A glutamate on one helix of the target, a PH domain-containing protein from Halocatena, lay at the heart of the site, its charged side chain flanked by hydrophobic residues. The binder was a nanobody. All structures and binding outcomes described here were computed predictions, and none was measured.

Target sequence: MLIWSREINADDIDVWIAALRSEDEESWEVELEPIVRTTLLAMAASDATYTGKDLYRVFHSPVRRRQFISDERDESTVSGRSMIELSMVDESTYSRLASRVLSCFRSSTGHTPSSSHRGGRAS

Starting nanobody: QVQLVESGGGLVQPGGSLRLSCAASRSISDTYVIGWYRQAPGKERESVASHLSDNFPVYADSVKGRFTISRDNAKNTVYLQMNSLKPEDTAVYYCTTGSEKERKVSWGQGTQVTVSS

Numbering ran sequentially along each chain, with no antibody scheme. At the start, that glutamate, Glu85, met Ser50, Leu52 and Val58 of the binder's CDR2, a loop that also reached target Glu31, Pro34 and Ile35. CDR3 lay against target Leu41, Thr77, Val78 and Arg81. Each variant was made from, and compared with, the best design so far, called the parent.

With Ser53Gly introduced into CDR2, binding was predicted to improve. The serine had rested against target Pro34, which the glycine only grazed, while binder Tyr32 gained packing against target Thr38, Leu41 and Val78. Removing the side chain may have let the neighbouring CDR1 settle closer. The mutation was kept.

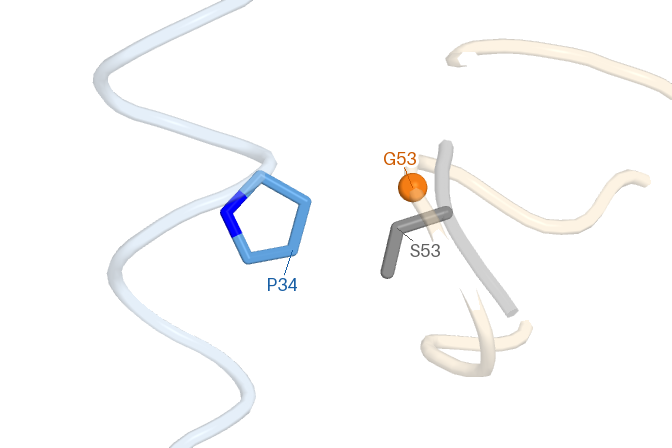
Ser53Gly is shown beside target Pro34, with the old side chain in gray, the new residue in orange and the target in blue. Throughout, dashed lines are the polar contacts of just the one model drawn; the text follows the consensus of the predictions, so the two can differ.

The Ser50His variant, set against the parent, was a far weaker binder in the prediction. Ser50 in CDR2 had lain against target Glu85 and hydrogen-bonded to it. With histidine, the nanobody could not be placed reliably, which suggested that the ring was too bulky for the space. Serine stayed.

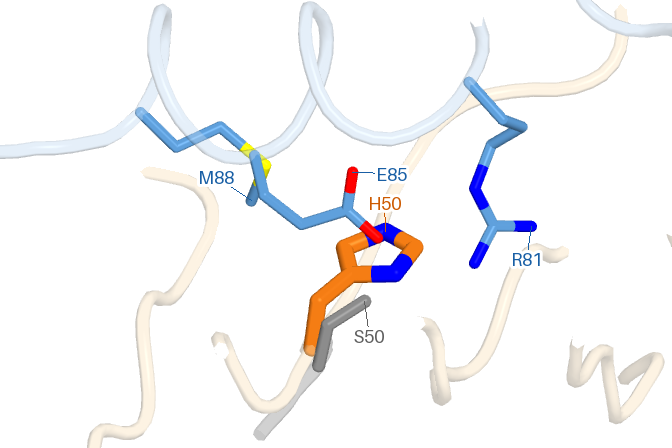
Ser50His is shown with target Arg81, Glu85 and Met88.

Introducing Arg103Trp into CDR3 lowered the predicted affinity. In the parent, the arginine only brushed target Val78, and the tryptophan made similarly marginal contact with Val78 and Leu41. The large ring found no real packing, though the contacts did not explain the loss. The mutation was dropped.

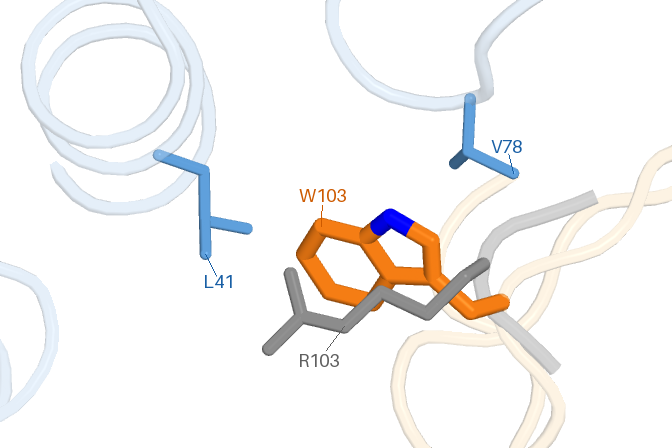
Arg103Trp is shown with target Leu41 and Val78.

Phe56Tyr versus the parent gave the variant the advantage in modelled binding. This CDR2 ring kept its contact with target Ile35 but exchanged Glu31 and Pro34 for the target's Leu32 and Val89. The added hydroxyl may have favored a ring position among more hydrophobic neighbours. Tyr56 was carried forward.

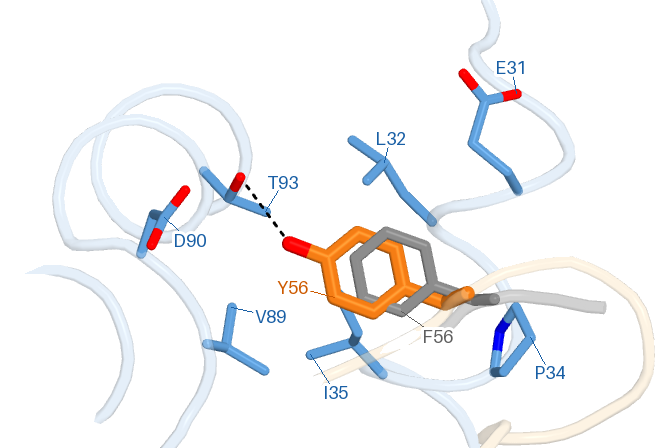
Phe56Tyr is shown with target Glu31, Leu32, Pro34, Ile35 and Val89.

The Tyr32Leu variant's predicted affinity increased greatly. In CDR1, the tyrosine had packed against target Thr38, Leu41 and Val78 and hydrogen-bonded to the Thr38 backbone. Leucine kept only Leu41 and Val78, and a salt bridge from binder Lys64 to target Asp90 also disappeared. These losses did not explain the gain, although a compact aliphatic side chain may have fitted the hydrophobic patch better. This variant became the parent.

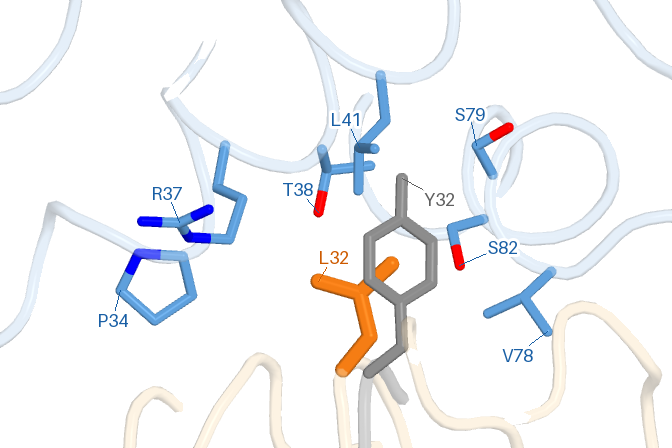
Tyr32Leu is shown with target Pro34, Arg37, Thr38, Leu41 and Val78.

When Gly53Asn was introduced, binding was predicted to weaken sharply. Asparagine restored the packing against target Pro34 that glycine had given up. Binder Tyr56 moved from the target's Leu32 onto Pro34, and the Lys64 salt bridge to target Asp90 returned. Since both serine and asparagine fared worse than glycine, a side chain here probably hindered the seating of CDR2. Glycine was retained.

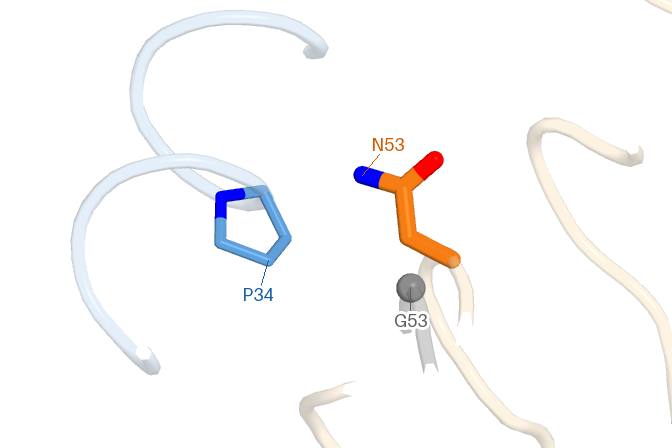
Gly53Asn is shown with target Pro34.

Set against the parent, the Leu52Gly variant was modelled as a much weaker binder. Leu52 in CDR2 had leaned on target Glu85. Without it, the nanobody adopted a different pose, in which the glycine merely skimmed target Arg66. The side chain seemed to help anchor the loop at the site, and the mutation was discarded.

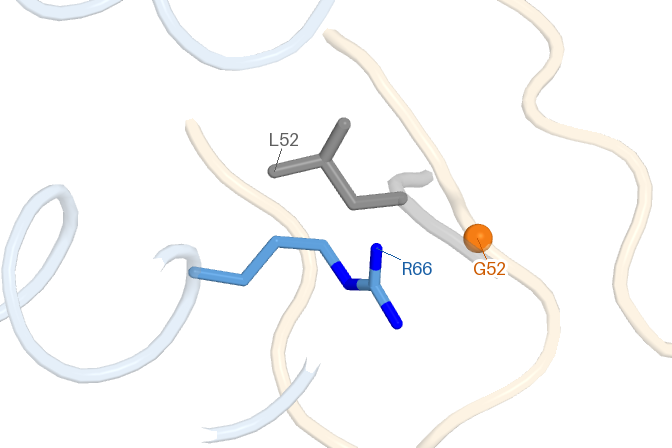
Leu52Gly is shown with target Arg66, the old binder overlaid on the new pose.

Introducing Gly98Ser into CDR3 left the predicted affinity about the same. Glycine had scarcely reached target Val78, whereas serine hydrogen-bonded to its backbone, and binder Val33 gained contact with target Ser82. The new bond may only have repaid the cost of taking polar groups out of water. The parent was unchanged.

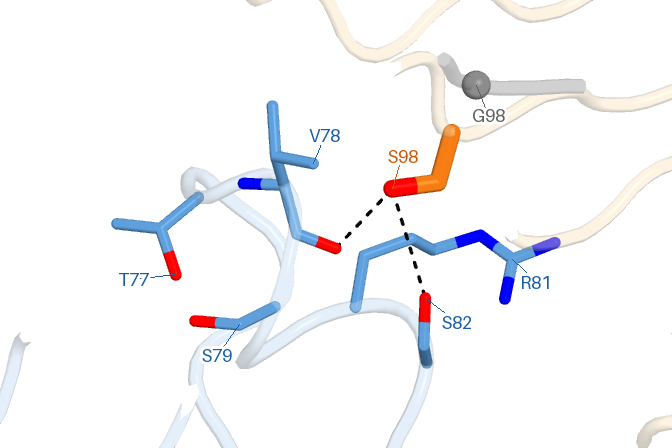
Gly98Ser is shown with target Thr77, Val78, Ser79, Arg81 and Ser82.

Lys104Arg versus the parent was roughly a tie in computed binding. Both CDR3 side chains were positively charged and peripheral, lysine grazing target Val78 and arginine also Ser76. Binder Ser47 lost its packing with target Met88, as did binder Val58 with target Val89, at no evident cost. Lysine stayed.

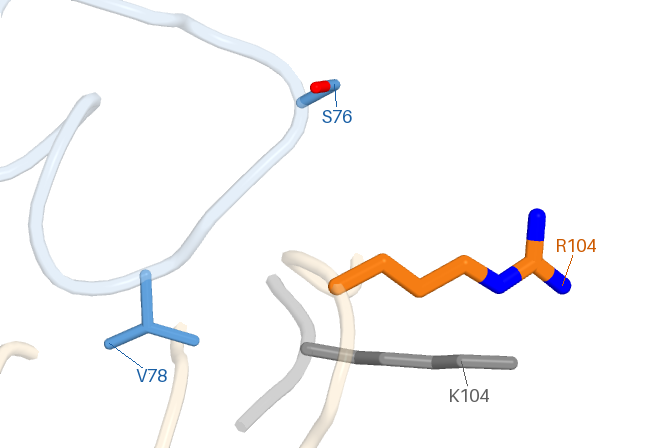
Lys104Arg is shown with target Ser76 and Val78.

The Tyr59Arg variant's predicted affinity was essentially maintained. Either residue at this CDR2 position made only glancing contact with target Met88, which probably explained why a charge could replace a ring. Binder Leu32 picked up packing against target Arg37, but the mutation was not carried forward.

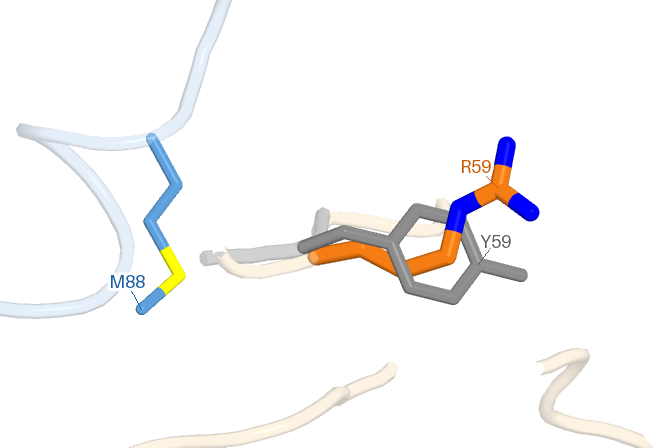
Tyr59Arg is shown with target Met88.

With Ser50Tyr in the binder, modelled binding weakened severely. The small serine that hydrogen-bonded to target Glu85 gave way to a large ring, and no dependable pose emerged. Tyrosine also has a hydroxyl, but holds it much farther from the backbone, so crowding was the likely cause, as with histidine. Ser50 was kept.

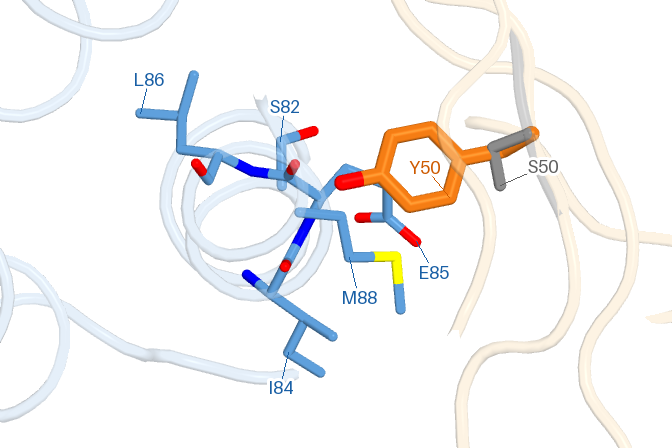
Ser50Tyr is overlaid on the parent's pose, with target Ser82, Ile84, Glu85, Leu86 and Met88.

The Val58Leu variant was predicted to be a far weaker binder than the parent. Both CDR2 side chains packed against target Glu85, Met88 and Val89, and binder Leu52 even gained target Pro34 and Ile35. However, framework residues Tyr37 and Ser47 lost their hydrogen bonds to Glu85, and Ser47 came away from Met88. The longer side chain may have displaced the glutamate's polar partners. Valine remained.

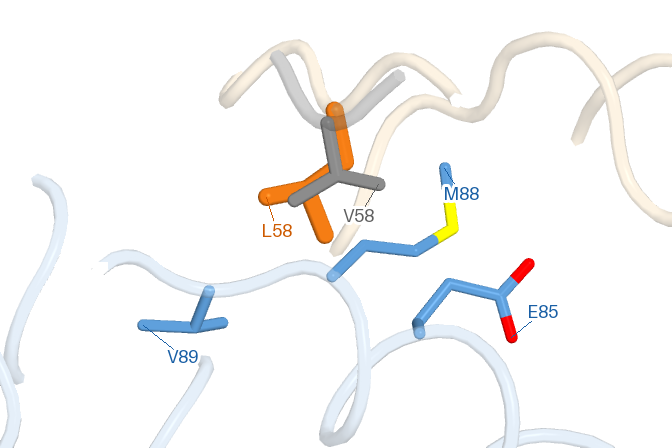
Val58Leu is shown with target Glu85, Met88 and Val89.

Introducing Val33Gln into CDR1 kept the computed affinity about level. Valine's packing against target Glu85 was replaced by a hydrogen bond from glutamine to target Arg81. The exchange appeared to be an even one, and the parent stood.

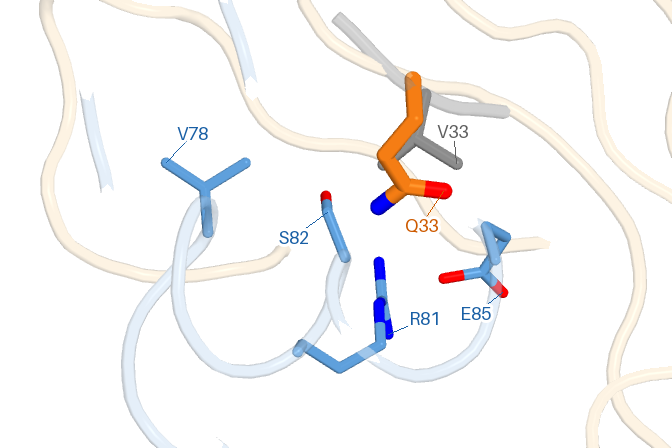
Val33Gln is shown with target Val78, Arg81, Ser82 and Glu85.

Leu32Pro versus the parent gave the parent a large advantage in predicted binding. Leucine had covered target Leu41 and Val78, while proline held no consistent contact. Binder Tyr37 and Ser47 again lost their hydrogen bonds to target Glu85, and Ser47 its contact with Met88, although the Lys64 salt bridge to target Asp90 re-formed. Proline's short, rigid ring may have both removed packing and distorted CDR1. It was not kept.

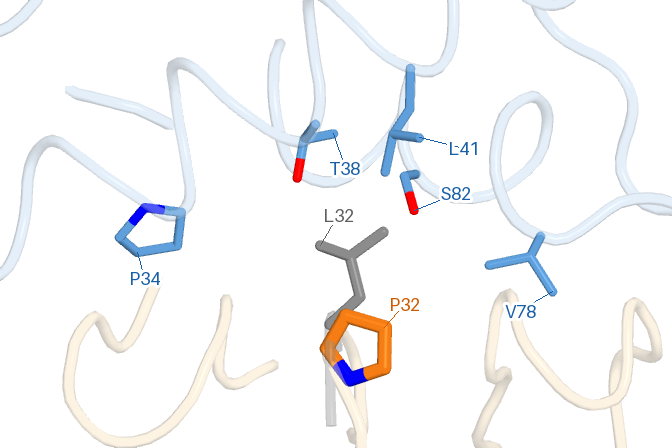
Leu32Pro is shown with target Pro34, Thr38, Leu41, Val78 and Ser82.

The Leu52Phe variant's modelled affinity increased. Where leucine had packed only against target Glu85, phenylalanine also reached Pro34, Ile35, Thr38, Leu86 and Val89. The ring apparently filled a largely hydrophobic groove between the target's helices. Around it, binder Leu32 shifted from target Leu41 to Pro34 and Arg37, and binder Tyr56 gained target Thr93, while binder Val33 and Ser47 lost packing against Glu85 and Met88, respectively. Phe52 was carried forward.

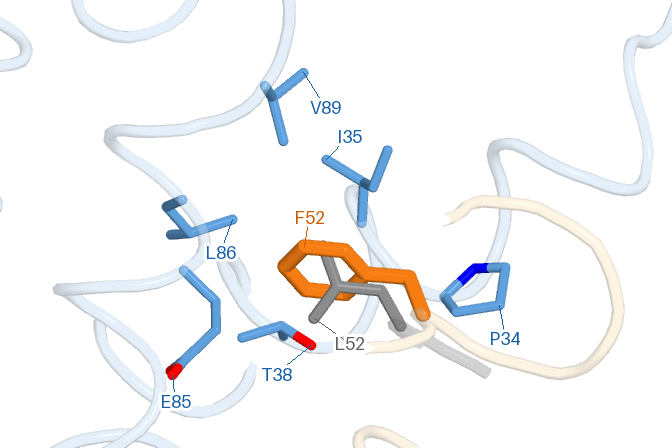
Leu52Phe is shown with target Pro34, Ile35, Thr38, Glu85, Leu86 and Val89.

When Leu32Asp was introduced into CDR1, predicted binding weakened greatly. Leucine had lain against target Pro34, Arg37 and Thr38, but aspartate hardly touched Pro34. The pose shifted, and binder Glu100 lost its salt bridge to Arg37. Despite the nearby arginine, this spot seemed to call for nonpolar bulk rather than a short acid. Leucine was retained.

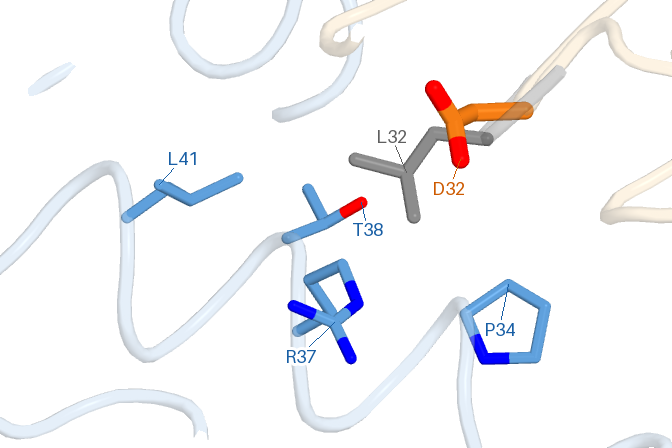
Leu32Asp is shown with target Pro34, Arg37, Thr38 and Leu41.

The Thr96Ser variant, compared with the parent, was a much weaker binder in the prediction. Thr96 in CDR3 had both packed against target Arg81 and hydrogen-bonded to it. Serine made no lasting contact, and new contacts from binder Val33 and Ser50 to target Glu85 did not compensate. Threonine's methyl group probably supplied packing and oriented the hydroxyl. The mutation was dropped.

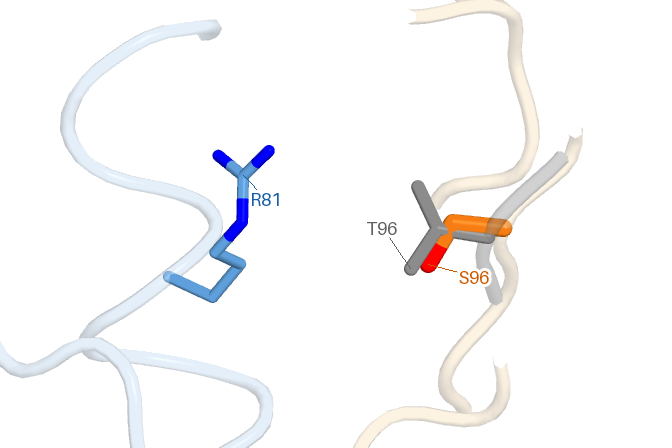
Thr96Ser is shown with target Arg81.

Introducing Tyr56Asn into CDR2 lowered the predicted affinity steeply. The tyrosine had nestled among the target's Leu32, Ile35, Val89 and Thr93, with a hydrogen bond to Thr93. With asparagine, the binder's placement became uncertain, presumably because a short polar side chain could not cover this hydrophobic patch. Tyrosine stayed.

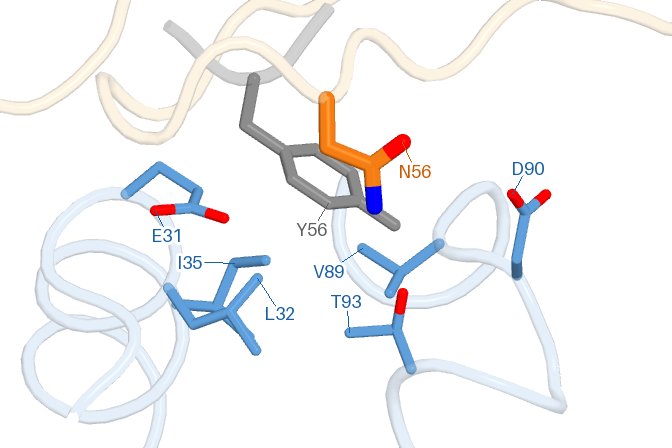
Tyr56Asn is overlaid on the parent's pose, with target Leu32, Ile35, Val89 and Thr93.

The best design overall was Tyr32Leu/Leu52Phe/Ser53Gly/Phe56Tyr. It was predicted to bind far better than the starting nanobody, and its interface was modelled with confidence.

Final nanobody: QVQLVESGGGLVQPGGSLRLSCAASRSISDTLVIGWYRQAPGKERESVASHFGDNYPVYADSVKGRFTISRDNAKNTVYLQMNSLKPEDTAVYYCTTGSEKERKVSWGQGTQVTVSS

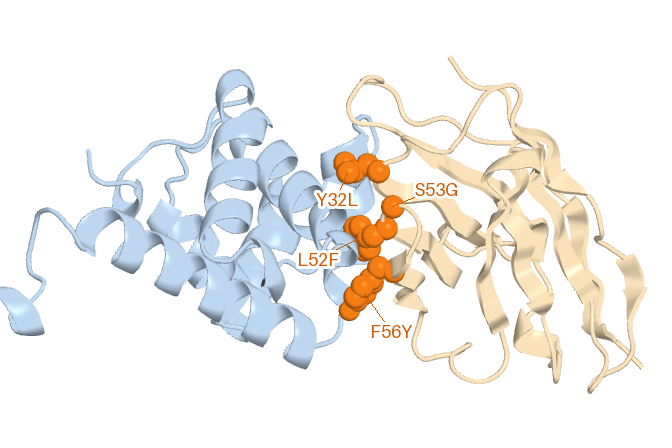
The final complex is shown with the target in pale blue, the binder in pale orange and the side chains that differ from the start as orange spheres.

The predictions favored a binder that covered the target's hydrophobic surface while giving its charged residues polar partners. In CDR2, that meant aromatic rings: Phe52 between the helices, and Tyr56 against target Ile35 and Val89 with a hydrogen bond to Thr93. In CDR1, it meant an aliphatic Leu32 against target Pro34, Arg37 and Thr38. Target Glu85 took hydrogen bonds from binder Tyr37 and Ser47, with Val58 packed alongside. Target Arg81 was held by binder Tyr37, Thr96 and Val105, and target Arg37 paired with binder Glu100. Of these binder residues, Tyr37, Ser47, Glu100 and Val105 were never mutated, so their importance was inferred from contacts alone.

The mutations tried at binder positions 33, 59, 98 and 104 made little predicted difference. The predictions disfavored rings in place of the small Ser50, serine or asparagine in place of Gly53, leucine at 58, tryptophan at 103, and proline or aspartate at 32. They also went against trimming the side chains at 52, 56 and 96, where at the last even a single methyl group mattered.